# Interface mutations in a minibinder against a DUF722 domain-containing protein

The target was a DUF722 domain-containing protein.

Target sequence: MADRIDSILRDYFSGRLELKIKQREYEIRNDRGPTDENIGGGKALNKHNRPVEDMRIRIDEDGYYKKLMKQKEDIERWIATFEPEKQKVVRYYYASKAVTWTKVAQQFHISESTAKSWRVEIKHILATVL

Starting binder sequence: MSRSREERAEESAREYEERYPGYEVEVMPGPKSESKTRDLAEYIYRVLSKKFPNAKVEVVRDPEVPPGAPYPFFVVVIWRPQ

This is the structural model for those sequences.
Amino acid sequence: MADRIDSILRDYFSGRLELKIKQREYEIRNDRGPTDENIGGGKALNKHNRPVEDMRIRIDEDGYYKKLMKQKEDIERWIATFEPEKQKVVRYYYASKAVTWTKVAQQFHISESTAKSWRVEIKHILATVL
Amino acid sequence: MSRSREERAEESAREYEERYPGYEVEVMPGPKSESKTRDLAEYIYRVLSKKFPNAKVEVVRDPEVPPGAPYPFFVVVIWRPQ
Repeated sequence: MADRIDSILRDYFSGRLELKIKQREYEIRNDRGPTDENIGGGKALNKHNRPVEDMRIRIDEDGYYKKLMKQKEDIERWIATFEPEKQKVVRYYYASKAVTWTKVAQQFHISESTAKSWRVEIKHILATVL
Repeated sequence: MSRSREERAEESAREYEERYPGYEVEVMPGPKSESKTRDLAEYIYRVLSKKFPNAKVEVVRDPEVPPGAPYPFFVVVIWRPQ
């Protein structure tokens, strides 16, 4: 049965969280100044020297972007504390809804019981810190 | 009450999931204009195809948005994580 931590892990390992982050960053970077800049006025001043620092600040201060990045960073920080084999198992399991415990057991040459216990261990820690 | 744009995007994602079993689907509300939406779609495709060579990205009109109104499109992202 999926719960909040399962949803968080699936978003992270499927690539969905990274997509959301990239979409938001792109939306902020592509600030829509006056829409007729290319149409009407004489030549604008040289725009390829736009203030990159100001754009980075706008992205970093965006509330939704910050929420997504915090979630990503928290997952990465805590996952890194587990043994590498446990990390690989949960990465494989959460990458796709099609992955069964039978596939995990076959892929990693461990029992289904062992794989499930590693998932429970990781979820328990993440439930405490997320 | 009318559904939010995000709710319409989520419903569309479920429809796509039925058509693409085994794939992940994300339907993103696009930016204000068609041209910006197509730019986003191209960017997303470039990012995804490095990791997921089976990725597909489409620009799909939101039928609830009248002609000429802003935010006319969704970006539909379809990929197989494995």

All structures and effects on binding described here are a prediction model's estimates, presumably reasonable but never measured.

## The binder's helices and first strand

The first variant, E17V/E24R, was disfavored by the calculation relative to the starting design, which remained the parent. It removed acidic side chains from the binder's first helix and first strand and added a positive charge. Neither design could be placed reliably on the target, so contacts cannot explain the difference.

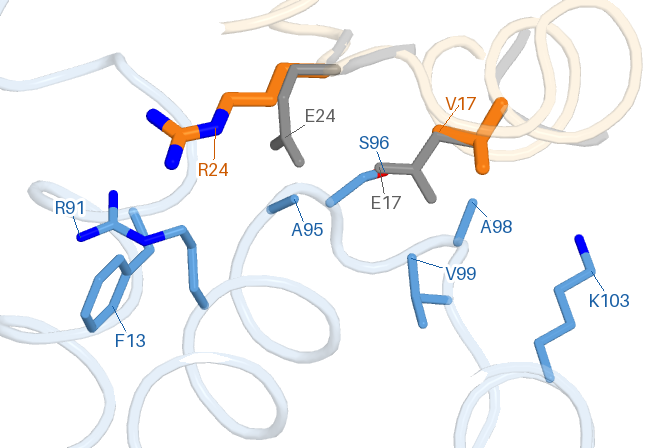
E17V/E24R near target Phe13, Arg91, Ala95 and Ser96, with the old binder laid onto the new pose; old side chains are gray, new ones orange and target residues blue. These views use one predicted model apiece and draw its polar contacts as dashes; some don't hold up in repeat predictions, and the text doesn't count them.

L40T/I44V was predicted to weaken binding. Both mutations shortened aliphatic side chains in the binder's second helix, and threonine added a hydroxyl group. Lost hydrophobic surface is a possible cause, although the binding mode remained uncertain.

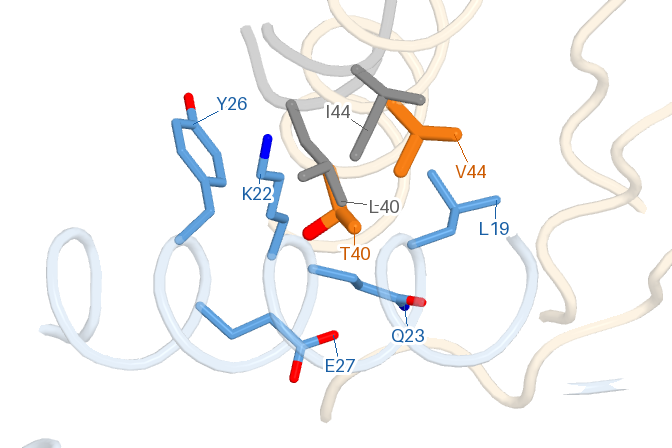
L40T/I44V with target Leu19, Lys22, Gln23, Tyr26 and Glu27.

The calculation also disfavored E24D/P72W, which shortened an acidic side chain in the first strand and replaced a loop proline with a bulky indole. Again there was no dependable complex to interpret.

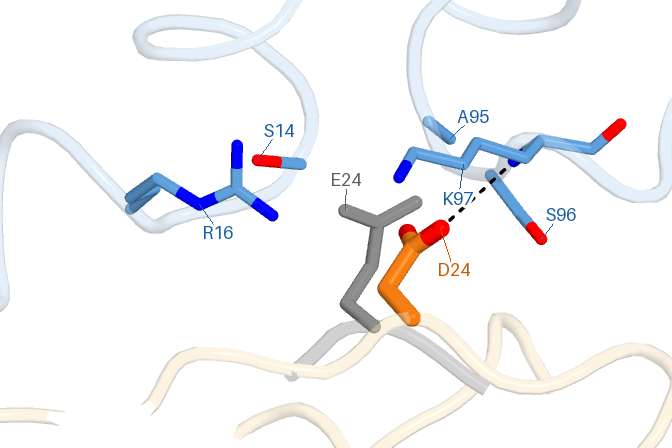
E24D with target Ser14, Arg16, Ala95, Ser96 and Lys97.

With K32Q/Y43R, predicted binding weakened. A binder loop lost a positive charge, while the second helix gained one in place of an aromatic ring. The docking stayed unresolved, and the starting design was retained.

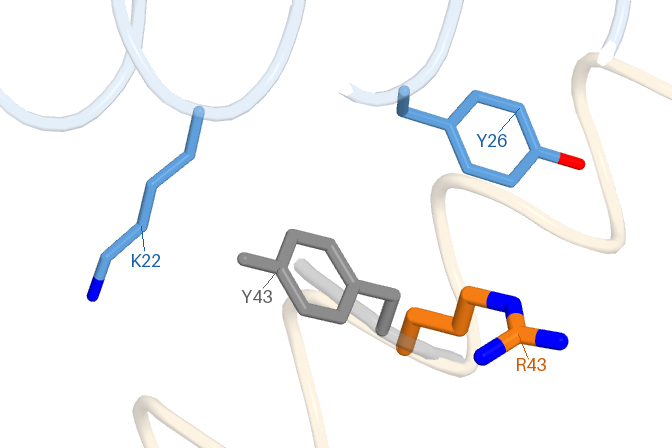
Y43R with target Lys22 and Tyr26.

## The surface around target Arg16 and Leu19

I44M/K51L was favored by the calculation and became the parent. The binder now adopted a well-defined position, with Met44 of its second helix lying against target Leu19 and Gln23, and its Leu51 grazing target Glu18 and Leu19. Flexible, unbranched methionine may fit this surface more readily than isoleucine, but the contributions of the two mutations were not separated.

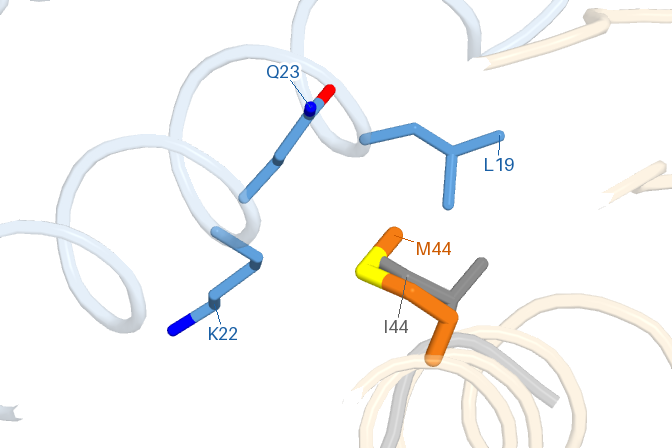
I44M with target Leu19, Lys22 and Gln23.

The modelled interface deteriorated sharply with G22I/E26K. In the parent, binder Gly22 sat in a loop brushing target Ser96 and Ala98, and binder Glu26 formed a salt bridge from the first strand to target Arg16. The variant could no longer be docked with confidence. Lysine may have repelled the arginine, isoleucine may have strained or crowded the loop, or both.

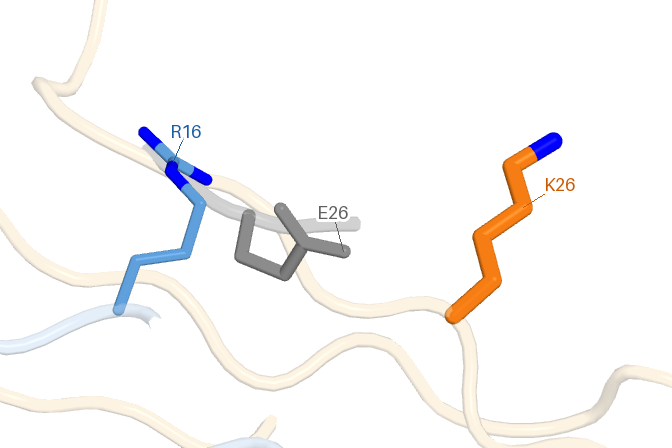
E26K beside target Arg16, with the variant laid onto the parent's pose.

K32N/W79F was predicted to weaken binding greatly, and its placement was likewise uncertain. Binder Lys32 had made no consistent contact, whereas Trp79, in the binder's third strand, had rested against target Arg16 and Leu19 and hydrogen-bonded to the backbone of target Ser14. Phenylalanine is smaller and lacks the indole NH, making W79F the likelier cause, though it was not tested alone.

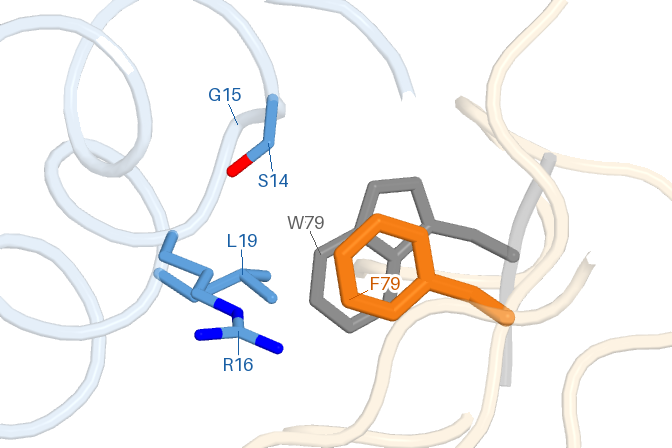
W79F with target Ser14, Gly15, Arg16 and Leu19.

L51K/E58K was disfavored in the calculation. Restoring lysine at binder position 51 removed the light contact with target Glu18 and Leu19, while position 58, in the second strand, had no stable partner in either form. Both mutations made the binder more positive, which may suit this lysine- and arginine-bearing site poorly.

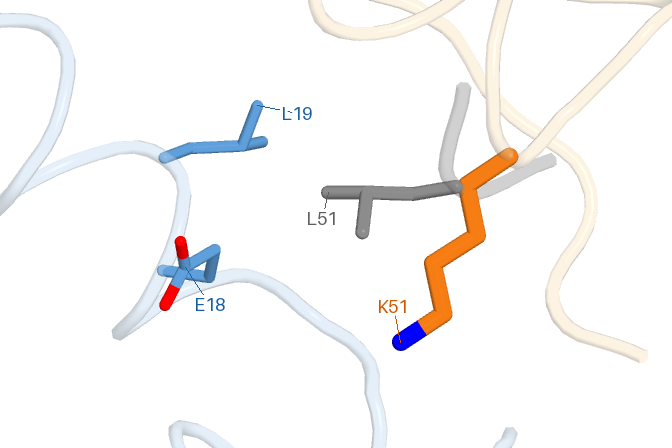
L51K with target Glu18 and Leu19.

Predicted binding also declined with K32N/V47L, leaving the parent unchanged. Binder residue 32 still had no lasting contact, and Leu47 in the second helix met target Lys22 just as valine had. The contacts offer no clear explanation.

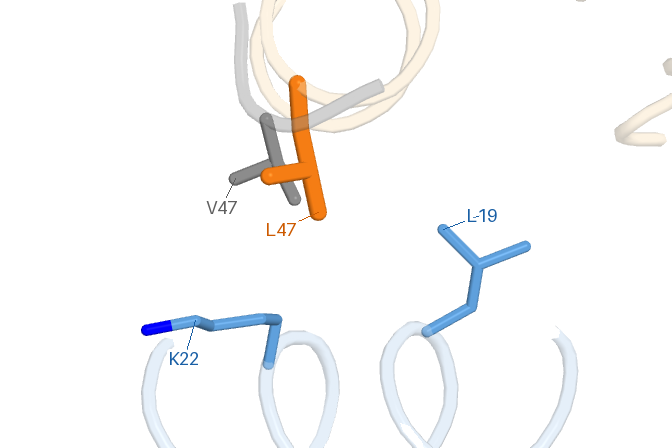
V47L with target Leu19 and Lys22.

E26F/P31R improved the modelled interface and was carried forward. Binder residue 26 exchanged its salt bridge to target Arg16 for packing across Arg16, Leu19 and Lys20. In a binder loop, Arg31 reached target Asn30 and hydrogen-bonded to its backbone, where proline had no regular partner. Arginine and lysine have long hydrocarbon stems, so together with leucine they can plausibly seat an aromatic ring. Either mutation could account for the gain, but the salt bridge was evidently replaceable.

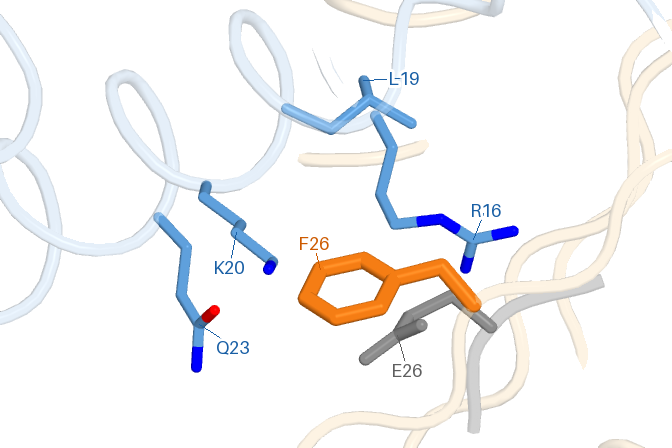
E26F with target Arg16, Leu19, Lys20 and Gln23.

L48A was predicted to strengthen binding greatly, and this variant became the parent. Binder Leu48 had pressed against target Leu19 from the second helix, and alanine only skimmed it. However, binder Val77 now reached that leucine, and binder Tyr43 gained a hydrogen bond to the backbone of target Lys22. The larger side chain had probably held the surfaces apart, so that trimming it let other residues settle against the target.

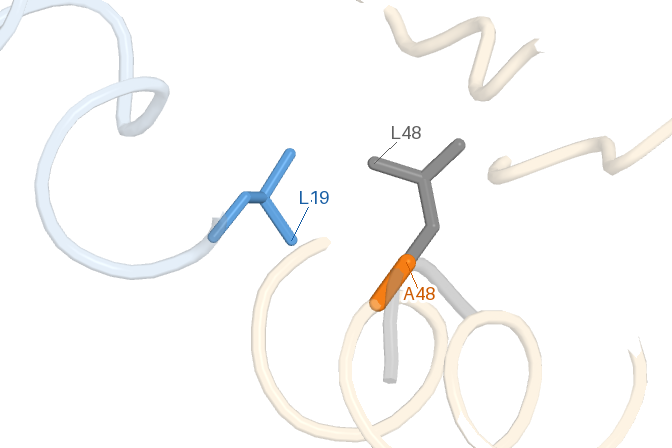
L48A beside target Leu19.

## The flanks near target Tyr26 and Lys97

L40Q left predicted binding essentially unchanged and was not adopted. Like leucine, binder Gln40 lay against target Tyr26, and it added a hydrogen bond to target Gln23 and another from its backbone to Tyr26. Meanwhile, binder Tyr43 lost its bond to target Lys22. The gains and losses may have cancelled, especially as polar groups must shed water to pair.

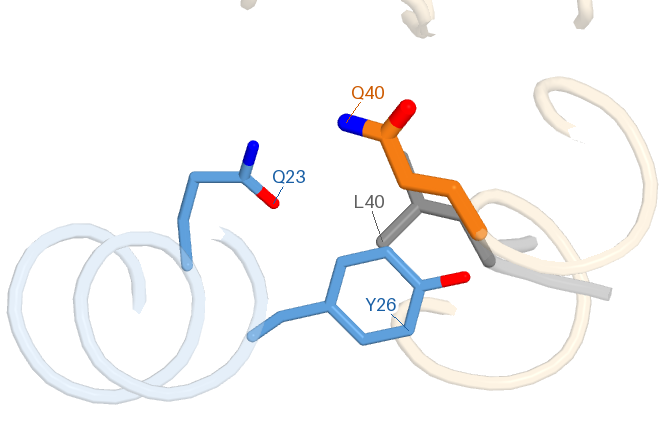
L40Q with target Gln23 and Tyr26.

The calculation disfavored E24K. Binder Glu24 had touched target Ser14, formed a salt bridge with Arg16 and hydrogen-bonded to the backbone of Lys97; lysine kept only the Ser14 contact. Binder Glu17 switched its salt bridge from target Lys97 to Arg16, binder Val25 lost its backbone hydrogen bond to that arginine, and binder Pro81 parted from target Ser96. A positive charge near two basic target residues probably unsettled this polar network.

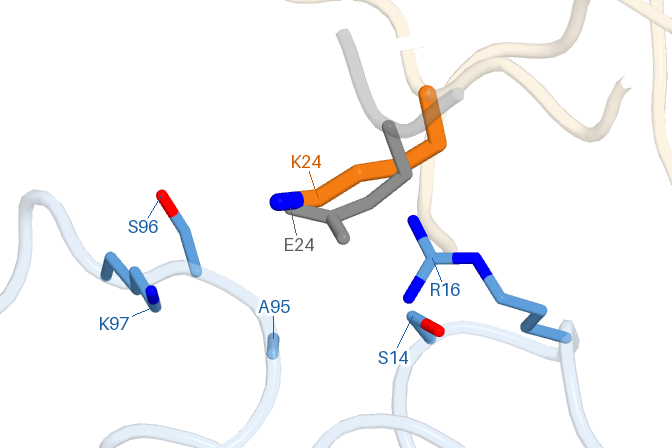
E24K with target Ser14, Arg16, Ala95, Ser96 and Lys97.

R31P/L51P was about neutral in the calculation, and the parent was kept. The mutated binder residues lost their respective contacts with target Asn30 and Glu18. Binder Tyr43 also lost its hydrogen bond, and binder Val77 its contact with target Leu19. These interactions therefore appeared dispensable, which suggests, without isolating them, that Phe26 and Met44 mattered more in the earlier pairs.

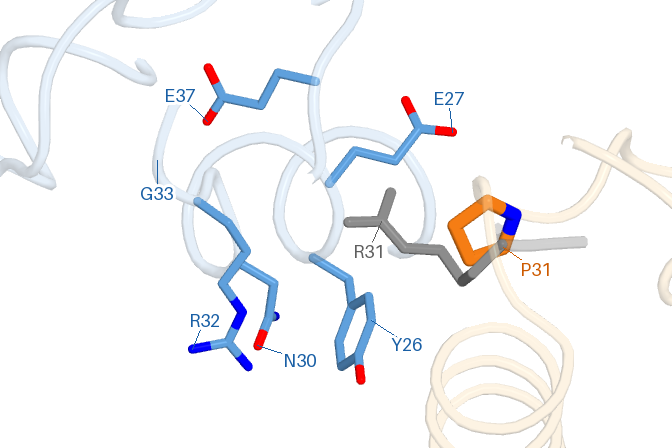
R31P with target Tyr26, Glu27, Asn30 and Arg32.

E17Q made little difference to predicted binding and was not retained. Neutralizing this residue in the binder's first helix removed its salt bridge to target Lys97, and binder Glu24 lost its hydrogen bond to that lysine's backbone. Such ion pairs often contribute little when water competes for them, as may have happened here.

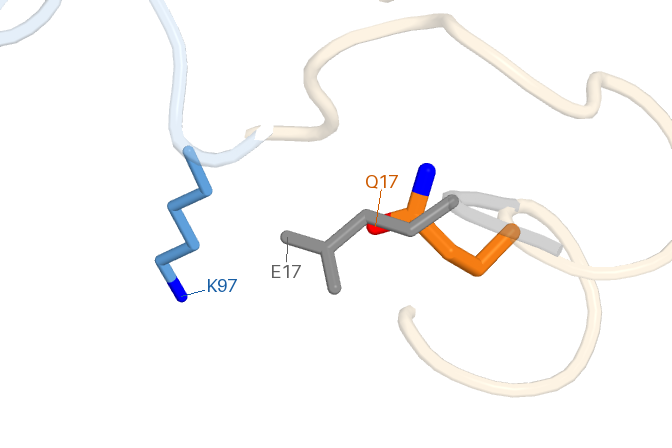
E17Q beside target Lys97.

With Y43V, the modelled interface deteriorated. Binder Tyr43 had spanned target Lys22 and Tyr26 and hydrogen-bonded to the lysine's backbone, whereas valine reached only Tyr26. Because other variants had lost that hydrogen bond without penalty, the ring's packing along the lysine was probably the more important loss.

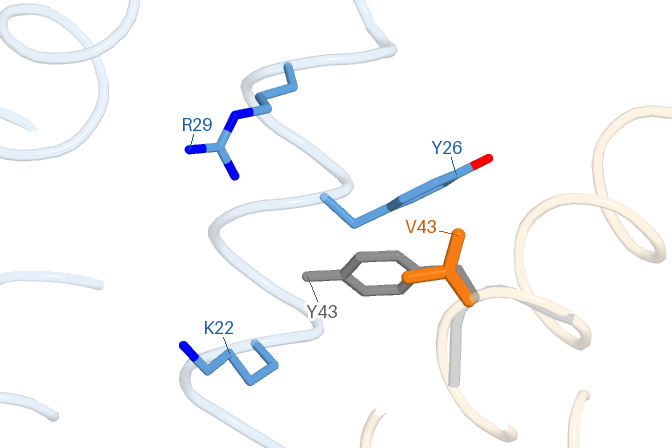
Y43V with target Lys22, Tyr26 and Arg29.

The calculation neither favored nor disfavored E24H, and the parent stood. Binder His24 kept the contact with target Ser14 and replaced glutamate's links to Arg16 and Lys97 with a hydrogen bond to the backbone of target Ala95, from which binder Pro81 withdrew. Since a largely uncharged histidine was tolerated, the penalty for lysine more likely arose from its positive charge than from the missing salt bridge.

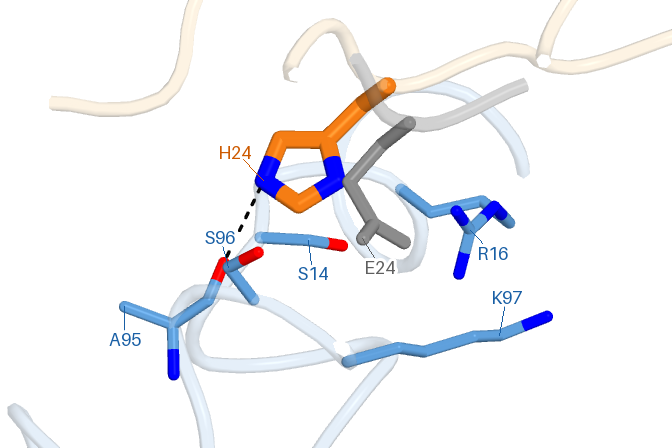
E24H with target Ser14, Arg16, Ala95, Ser96 and Lys97.

## The interface as a whole

The best design carried E26F/P31R/I44M/L48A/K51L. The calculation strongly favored it over the starting design, and its interface was predicted with confidence.

Final binder sequence: MSRSREERAEESAREYEERYPGYEVFVMPGRKSESKTRDLAEYMYRVASKLFPNAKVEVVRDPEVPPGAPYPFFVVVIWRPQ

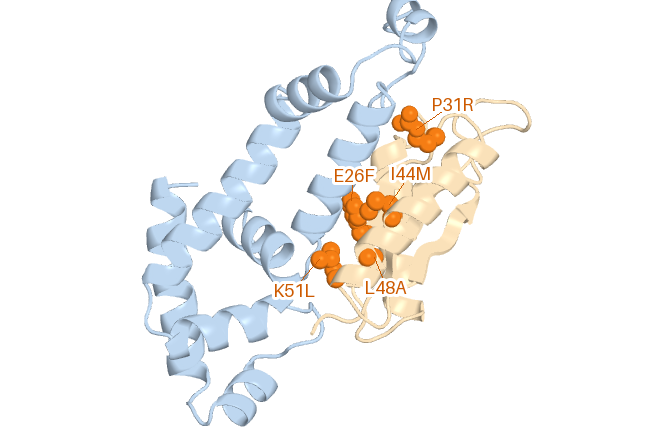
The final complex, with the target pale blue, the binder pale orange and side chains that differ from the start as orange spheres.

The predictions favor a binder that surrounds target Leu19 with hydrophobic side chains, here Phe26, Met44, Phe52, Val77 and Trp79. Leaving room in that cluster, with alanine rather than leucine at binder position 48, gave the clearest single gain. Paired mutations further point to an aromatic ring at binder position 26, methionine at 44 and tryptophan at 79, whose indole can both pack and donate a hydrogen bond.

On the flanks, the predictions favor tyrosine at binder position 43, spanning target Lys22 and Tyr26, and an acidic or neutral polar residue at position 24, near target Arg16. Binder positions 17, 31, 40 and 51 each tolerated a substitution. The calculations argue against positive charge at binder position 24 and probably 26, against leucine's bulk at 48, and against shrinking the aromatic side chain at 43 and probably at 79.